# Interface edits in an antibody Fv against a glyoxalase-like domain-containing protein

Target, a glyoxalase-like domain-containing protein: MPSAKPRANASLGLEVWAIGSWDELIGLRSQLAAAGRLIEVGDPSVLVGPDAGRYRQYIRVHVRTSEGAR

Starting Fv: VH: EVQLVESGGGLVKPGGSLRLSCAASGFLFAFYYMHWVRQTPEKRLEWVATIDYDGGSTYFPDSVKGRFTISRDNAKNSLYLQMNSLRAEDTAVYYCARGKTIIDGGLGGKMDVWGQGTTVTVSS VL: DIVMTQTPLSLSVTPGQPASISCKSSQRLLHSNGLTYLNWYLQKPGQSPQLLIYYASNRQSGVPDRFSGSGSGTDFTLKISRVEAEDVGVYYCMQSLQGPLTFGGGTKVEIK

Modelled complex:
Amino acid sequence: MPSAKPRANASLGLEVWAIGSWDELIGLRSQLAAAGRLIEVGDPSVLVGPDAGRYRQYIRVHVRTSEGAR
Amino acid sequence: EVQLVESGGGLVKPGGSLRLSCAASGFLFAFYYMHWVRQTPEKRLEWVATIDYDGGSTYFPDSVKGRFTISRDNAKNSLYLQMNSLRAEDTAVYYCARGKTIIDGGLGGKMDVWGQGTTVTVSS
Amino acid sequence: DIVMTQTPLSLSVTPGQPASISCKSSQRLLHSNGLTYLNWYLQKPGQSPQLLIYYASNRQSGVPDRFSGSGSGTDFTLKISRVEAEDVGVYYCMQSLQGPLTFGGGTKVEIK
Repeated sequence: MPSAKPRANASLGLEVWAIGSWDELIGLRSQLAAAGRLIEVGDPSVLVGPDAGRYRQYIRVHVRTSEGAR
Repeated sequence: EVQLVESGGGLVKPGGSLRLSCAASGFLFAFYYMHWVRQTPEKRLEWVATIDYDGGSTYFPDSVKGRFTISRDNAKNSLYLQMNSLRAEDTAVYYCARGKTIIDGGLGGKMDVWGQGTTVTVSS
Repeated sequence: DIVMTQTPLSLSVTPGQPASISCKSSQRLLHSNGLTYLNWYLQKPGQSPQLLIYYASNRQSGVPDRFSGSGSGTDFTLKISRVEAEDVGVYYCMQSLQGPLTFGGGTKVEIK
């Protein structure tokens, strides 16, 4: 399997920008944490207009890949 | 601007009780784990308590387990520490601190914002 | 409990010279996710602690690049490449791999 170059900042993980309600974002973060997959979160932003009542949050997730398994 | 302000410290006799408060502002409080950390007169830092986003899980070291409780009121952006059966060794400056992450089973967050502290003195 | 041991207890440094602070943990701080759960904090005189370094080597936003963290396993180092007057205070390492969260005893840095 060809190896990808390591990132300069190792262990960044998958970067995800999520939009959802408080319950959805906390639920996602809690499930990721329980699985040992939650690396980091950014500060959430309140959304307005069509997305009023929802939030945007950066989340870094540890994902096991076929390269990592080797 | 992100801010944490502790209050409720004071002088109390051994065996007494005290309730500390931490007022949060400038950030979405309900998205963060919160901690209490104390600094002894010898300048050692000791973790005291952690609470998750809605208060469903709380965590304590053995030294305070059973005597201290931690709670939060997300509607008021407030964090609390109830301290019972106080001892001389609980004398410290108590800080509240904001945590951004936690990891499975461990309390693996960093504490990126701290309050100014409130002083608790337990003395006869 | 994971014991964190800092050396030296204090440093007296000429302005502009480097400084190095050691932190040793009683257990390895590497998580299965590949990250090392070691943090560094600075407490300046009269202030509360402030986060400098997380995951052993990542600088917190706003922290000058003269601060660098390194190490893995059980041996960790915080380096200040050129000490400035504003760097005076007590430096603490903390492990956040498992509860109870535990801090090192502190290293006081002074200007001579």

The site on the target includes a helix bearing Trp22, Leu25, Ile26 and Arg29, a strand from Ile39 to Val41, and a loop carrying Asp43 and Pro44. Heavy CDR-H1 and CDR-H2 cover a largely hydrophobic patch around target Trp22, Pro44 and Tyr55. Basic residues of CDR-H3 pair with target Glu40 and Asp43, while the light chain rests against target Ile39.

Binder residues are labelled heavy or light, and all others belong to the target. Numbering is sequential along each chain, not by an antibody scheme. Every structure and binding outcome here comes from computation rather than experiment.

## Heavy Thr101Ile/light Asn33Thr

Carrying heavy Thr101Ile/light Asn33Thr, the binder is predicted to attach less firmly than the starting Fv. Heavy Thr101 touches Glu40, and the larger isoleucine also reaches Ile39 and Val41, but heavy Lys100 loses its packing against Val41, possibly through crowding. Light position 33 contacts His62 either way. Neither edit is kept.

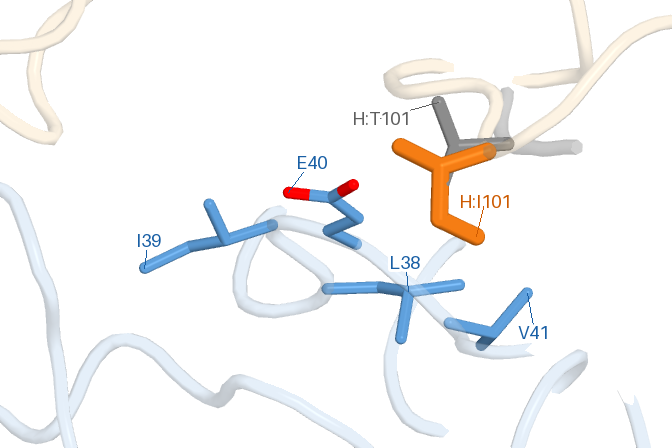
Heavy Thr101Ile beside target Leu38 to Val41, with the old side chain gray, the new one orange and target residues blue. In every panel, a dashed line is a polar contact in that particular model; some don't hold up in repeat predictions, and the text doesn't count them.

## Heavy Ala30Gly/Arg98Tyr

With heavy Ala30Gly/Arg98Tyr, the modelled hold on the target loosens. Glycine gives up alanine's packing and backbone hydrogen bond with Trp22, and neutral tyrosine cannot replace arginine's salt bridge to Asp43. Either loss could be responsible, and the starting Fv stays in place.

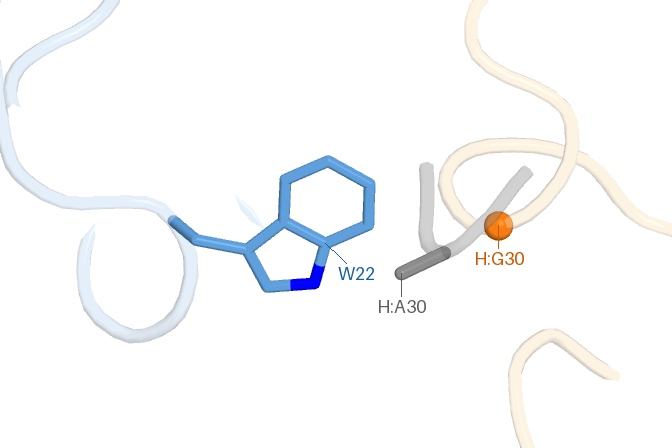
Heavy Ala30Gly beside target Trp22.

## Heavy Asp104Ser

In this model, heavy Asp104Ser appears to leave the binder better at binding the target. Aspartate lies against Gly36, whereas serine only grazes Ala33. Light Tyr55 gains contact with Leu12 as light Leu35 leaves Ser11. These shifts do not clearly explain the gain. The mutant becomes the best design so far.

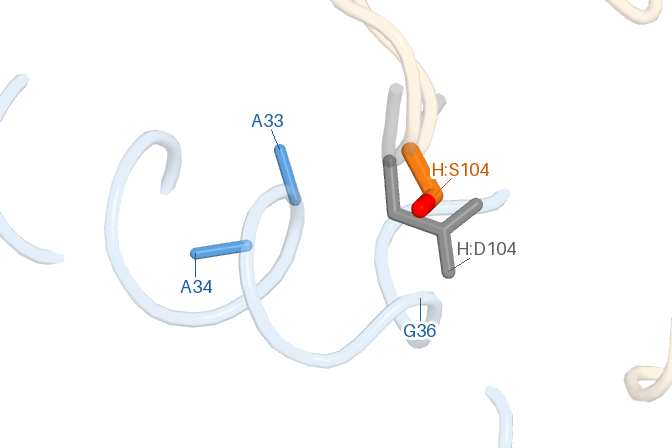
Heavy Asp104Ser with target Ala33, Ala34 and Gly36.

## Heavy Ile103Phe

The heavy Ile103Phe mutant is classified by prediction as strongly affinity-reducing. Isoleucine brushes Ala33, and phenylalanine finds no stable partner. Light Tyr55 loses Leu12, yet other contacts form, including a salt bridge from heavy Lys100 to Glu40, so the size of the drop is unexplained. The edit is discarded.

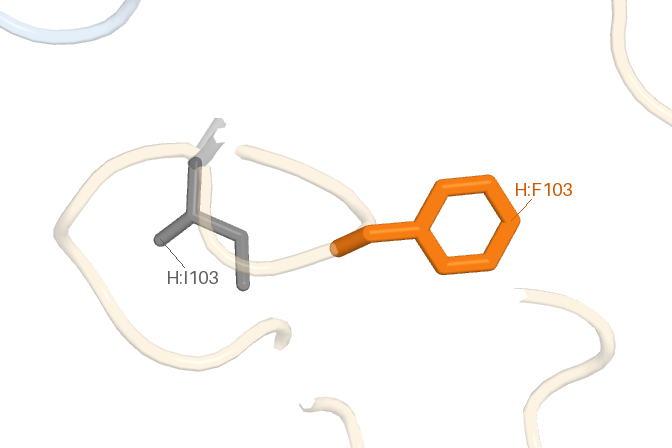
Heavy Ile103Phe, with the old binder laid onto the new pose and no target residue near enough to draw.

## Light Tyr55Lys

Under light Tyr55Lys, computed affinity moves sharply downward. The tyrosine packs against Leu12 and Ile39 and hydrogen-bonds to the Ile39 backbone. With lysine, the complex cannot be modelled reliably. A flexible, charged side chain is probably a poor substitute for a ring on this nonpolar surface, and tyrosine stays.

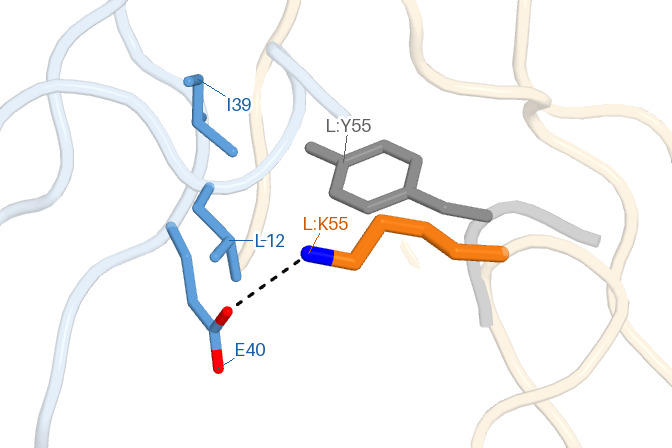
Light Tyr55Lys with target Leu12, Ile39 and Glu40.

## Heavy Ala30Met/Lys100Ser

When heavy Ala30Met/Lys100Ser is put into the binder, predicted affinity falls steeply. Beforehand, alanine contacts Trp22, while lysine packs against Val41, hydrogen-bonds to its backbone and pairs with Asp43. The mutant's placement is uncertain. Short, uncharged serine cannot supply that salt bridge, although this mutant does not separate the two edits. It is set aside.

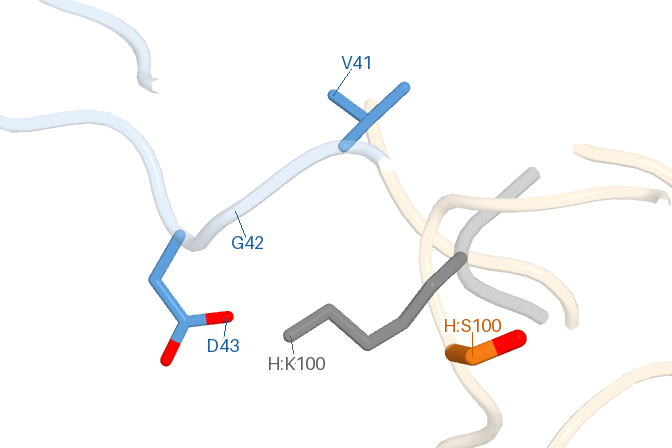
Heavy Lys100Ser with target Val41, Gly42 and Asp43.

## Heavy Ala30Met/Ile102Val

Carrying heavy Ala30Met/Ile102Val, the binder is expected to attach more firmly. Methionine keeps alanine's backbone hydrogen bond and packing with Trp22 and extends to target Tyr55. Valine contacts Ala33 as isoleucine does. The added hydrophobic contact is a plausible contributor, though neither edit is tested alone, and the result points to heavy Lys100Ser as the likelier problem in the preceding mutant. Both edits join heavy Asp104Ser in the best design so far.

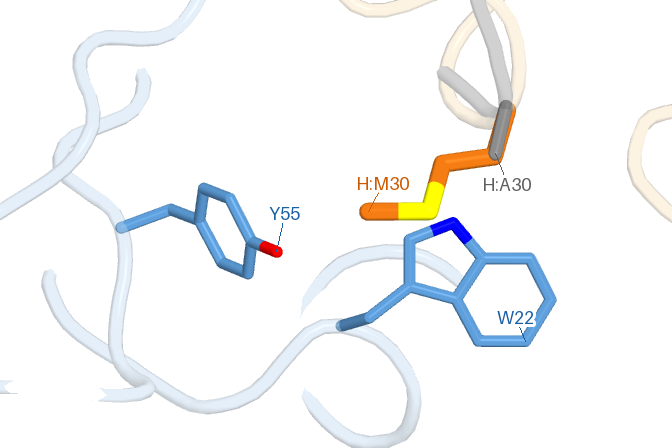
Heavy Ala30Met with target Trp22 and Tyr55.

## Heavy Leu28Val

With heavy Leu28Val, the predicted hold loosens greatly. Leucine spans target Pro44, Val46 and Tyr55, but valine, one carbon shorter, reaches only Pro44. Heavy Phe31 also loses Leu25, heavy Tyr32 loses Pro44, and heavy Tyr53 loses its hydrogen bond to Arg29. Leucine's reach appears to matter, and it is retained.

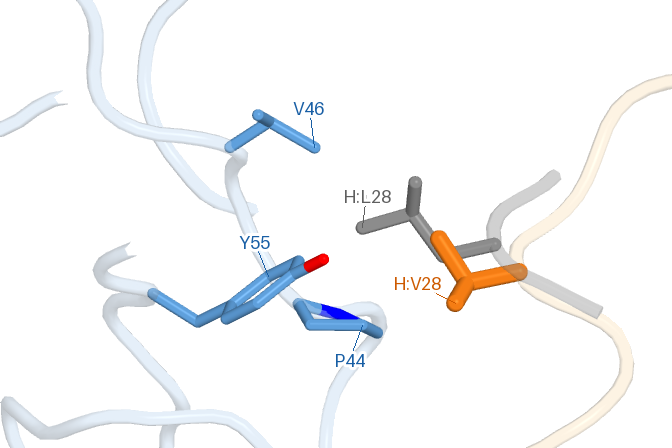
Heavy Leu28Val with target Pro44, Val46 and Tyr55.

## Heavy Phe31Leu/light Tyr37Thr

In this model, heavy Phe31Leu/light Tyr37Thr leaves the binder far worse at binding. Heavy Phe31 sits among target Trp22, Leu25, Ile26, Pro44 and Tyr55, whereas light Tyr37 only skims Ile39. No dependable structure emerges for the mutant. Loss of the well-surrounded phenyl ring is the more obvious suspect, but the light edit may contribute. Neither is kept.

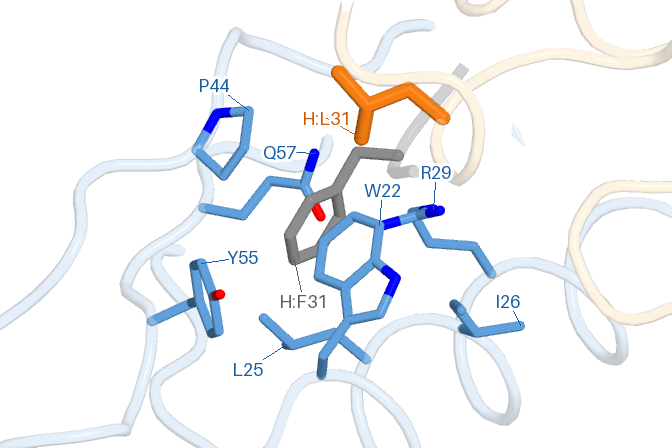
Heavy Phe31Leu among target Trp22, Leu25, Ile26, Pro44 and Tyr55.

## Heavy Phe31Asn

The heavy Phe31Asn mutant is computed to be strongly affinity-reducing. Asparagine retains Trp22, Pro44 and the backbone hydrogen bond to Arg29, and adds hydrogen bonds to Arg29 and Gln57. However, it loses target Leu25, Ile26 and Tyr55, and heavy Leu28, heavy Met30 and heavy Tyr32 also shed contacts. Polar bonds seemingly cannot repay the lost hydrophobic packing, and phenylalanine stays.

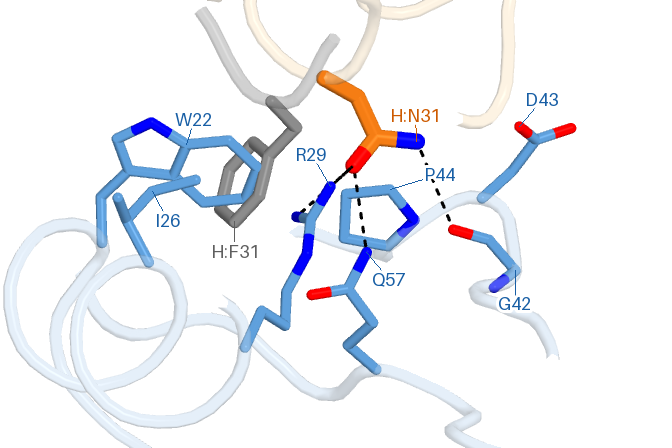
Heavy Phe31Asn with target Trp22, Arg29, Pro44 and Gln57.

## Heavy Tyr53Ser

Under heavy Tyr53Ser, predicted affinity hardly moves. Tyrosine lies across Trp22, Ile26 and Arg29 and hydrogen-bonds to Arg29, while serine scarcely reaches them. Heavy Asp54 gains packing against Trp22, which may compensate, or the ring may contribute less than its contacts suggest. The edit is not carried forward.

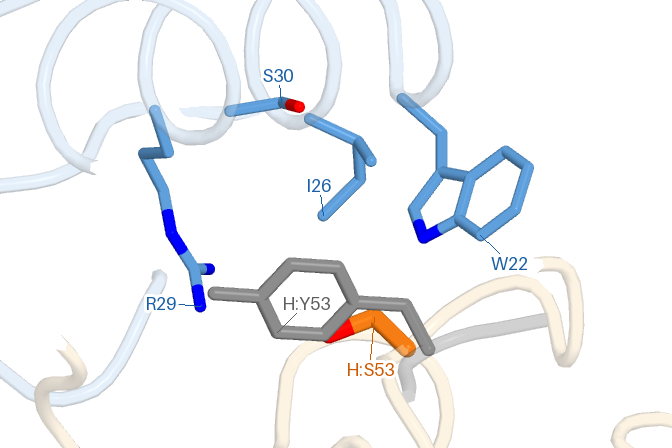
Heavy Tyr53Ser with target Trp22, Ile26, Arg29 and Ser30.

## Heavy Thr101Lys

When heavy Thr101Lys is introduced, expected affinity falls sharply. Threonine fits against Ile39 and Glu40, and the lysine mutant has no trustworthy pose. Despite the acidic residues nearby, a long, basic side chain may be hard to accommodate beside the strand. Threonine is retained.

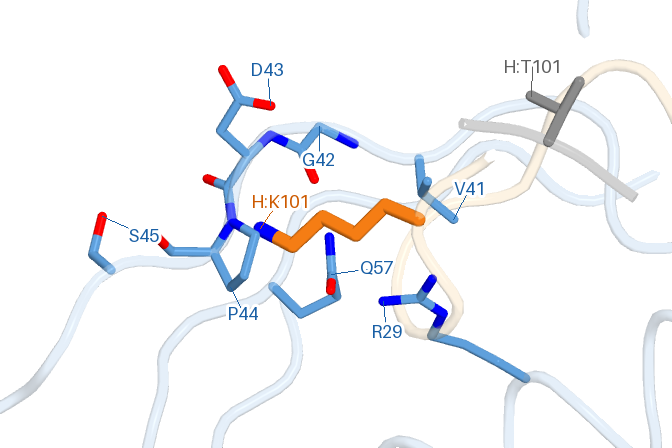
Heavy Thr101Lys laid onto the earlier design's pose, with target Arg29, Val41 to Ser45 and Gln57.

## Heavy Phe31Leu/Arg98Ser

Carrying heavy Phe31Leu/Arg98Ser, the binder is predicted to attach far less firmly. The edits remove both the ring in the Trp22 patch and a positive charge paired with Asp43. The new contacts cannot be assigned with confidence, nor the loss divided between the edits. Both are dropped.

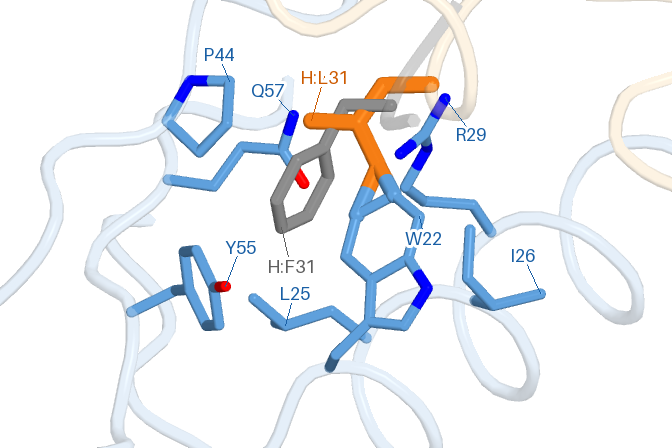
Heavy Phe31Leu with target Trp22, Leu25, Ile26, Arg29, Pro44 and Tyr55.

## Heavy Thr101Leu/Lys110Gly

With heavy Thr101Leu/Lys110Gly, the computed hold loosens greatly. Leucine contacts Val41 in place of threonine's Ile39 and Glu40, and glycine abolishes lysine's salt bridge to Glu40. Heavy Lys100 also loses Val41 and its bridge to Asp43. Reduced charge pairing at both acids, perhaps with crowding by leucine, could explain the result. The best design so far is unchanged.

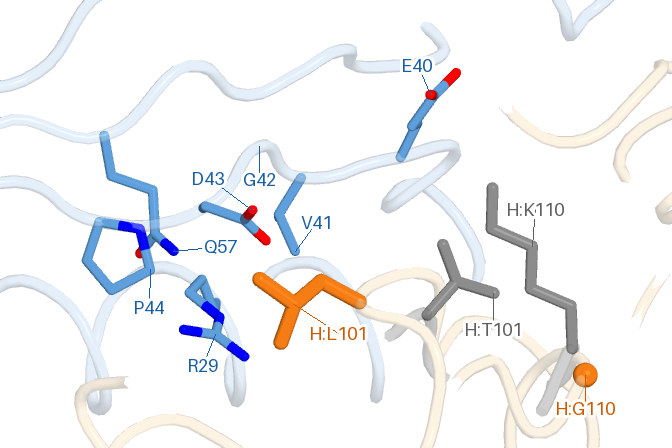
Heavy Thr101Leu/Lys110Gly with target Arg29, Glu40 to Pro44 and Gln57.

## Heavy Ser104Asp/Gly109Ser

In this model, heavy Ser104Asp/Gly109Ser appears to make the binder better at binding. The restored aspartate packs against Ala34, where serine has no lasting contact, and heavy position 109 has no steady partner before or after. Heavy Leu28 gains Ser45 and heavy Val102 gains Ile39, while heavy Thr101 loses Glu40 and light Asn33 loses hydrogen bonds to Gly36 and His62.

Because removing this aspartate is favorable in the starting Fv, its effect may depend on the surrounding loop, or replacing the flexible glycine may outweigh its cost. The contacts do not settle this. Both edits are carried forward.

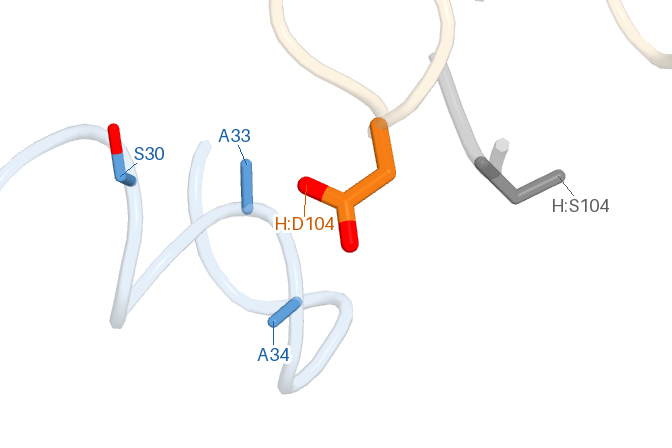
Heavy Ser104Asp with target Ser30, Ala33 and Ala34, the old binder laid onto the new pose.

## Heavy Met30Pro/light Leu35Arg

The heavy Met30Pro/light Leu35Arg mutant is predicted to be affinity-reducing. Proline preserves the Trp22 contacts but lacks methionine's reach to target Tyr55. Arginine keeps leucine's contact with Ile39 and hydrogen-bonds to the Ser11 backbone, but brings positive charge close to Arg60. Light Tyr55 also loses Leu12. Lost packing and repulsion may both contribute, and neither edit is kept.

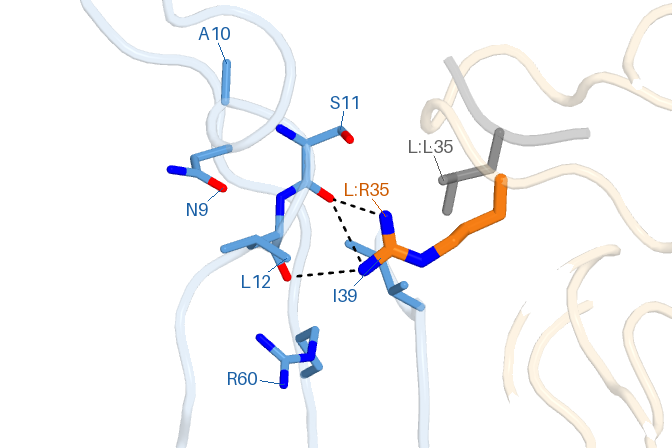
Light Leu35Arg with target Ser11, Leu12, Ile39 and Arg60.

## Heavy Leu28Val on the heavy Ser104Asp/Gly109Ser background

Under heavy Leu28Val, modelled affinity again moves far downward. Valine keeps Pro44 but loses target Ser45, Val46 and Tyr55. Heavy Val102 also releases Leu38 and Ile39, and heavy Asp104 releases Ala34. The indirect losses differ between backgrounds, leaving shortened reach as the likely common cause. Leucine stays.

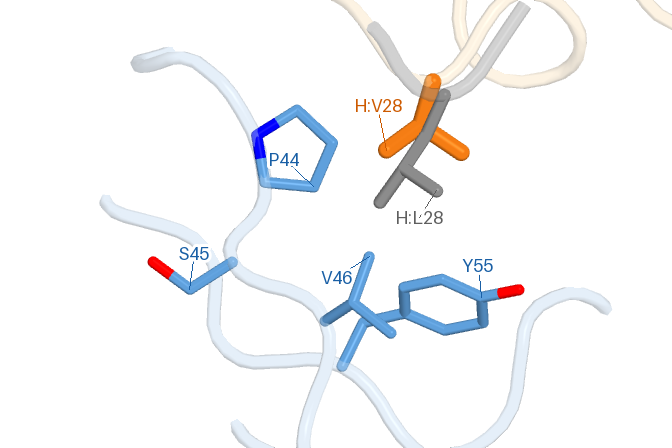
Heavy Leu28Val with target Pro44, Ser45, Val46 and Tyr55.

## Heavy Met30Lys/light Arg59Val

When heavy Met30Lys/light Arg59Val is put into the binder, predicted affinity roughly holds. Lysine maintains the Trp22 contacts and trades methionine's packing against target Tyr55 for a hydrogen bond, apparently an even exchange. Light position 59 makes no persistent contact in either form. The edits are not adopted.

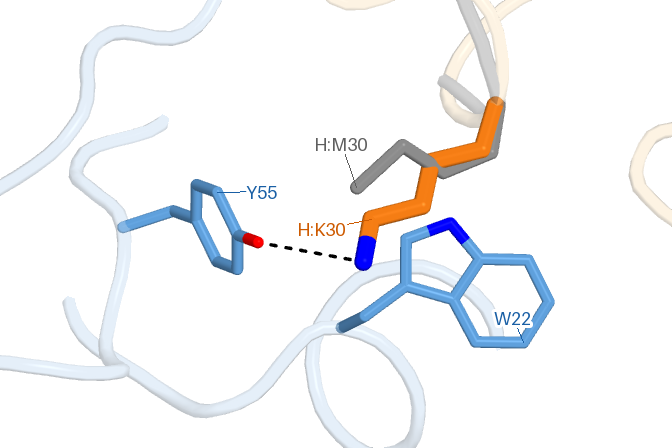
Heavy Met30Lys with target Trp22 and Tyr55.

## Heavy Ala30Met/Ile102Val/Gly109Ser and the target's preferences

Best design overall: VH: EVQLVESGGGLVKPGGSLRLSCAASGFLFMFYYMHWVRQTPEKRLEWVATIDYDGGSTYFPDSVKGRFTISRDNAKNSLYLQMNSLRAEDTAVYYCARGKTVIDGGLGSKMDVWGQGTTVTVSS VL: DIVMTQTPLSLSVTPGQPASISCKSSQRLLHSNGLTYLNWYLQKPGQSPQLLIYYASNRQSGVPDRFSGSGSGTDFTLKISRVEAEDVGVYYCMQSLQGPLTFGGGTKVEIK

This Fv differs from the start by heavy Ala30Met/Ile102Val/Gly109Ser, with heavy position 104 back at aspartate. It is predicted to bind far better than the start, and its interface is modelled with confidence.

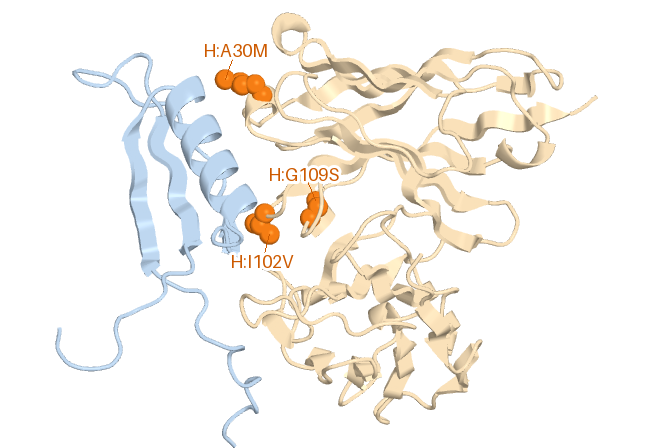
The final complex, with the target pale blue, the binder pale orange and side chains that differ from the start as orange spheres.

On the patch around target Trp22, Pro44 and Tyr55, the predictions favor an aromatic ring at heavy 31 and leucine's hydrophobic reach at heavy 28. Paired edits suggest a side chain at heavy 30 long enough to meet target Tyr55, whereas heavy 53 tolerates serine. Against target Leu12 and Ile39, they favor tyrosine at light 55, which both packs and hydrogen-bonds.

The predictions also favor basic residues at heavy 98 and 100 opposite Asp43, and at heavy 110 opposite Glu40, although each is tested only alongside another edit. They disfavor side chains larger than threonine at heavy 101, phenylalanine at heavy 103, lysine at light 55, possibly positive charge at light 35, and shrinking the hydrophobic side chains at heavy 28 and 31.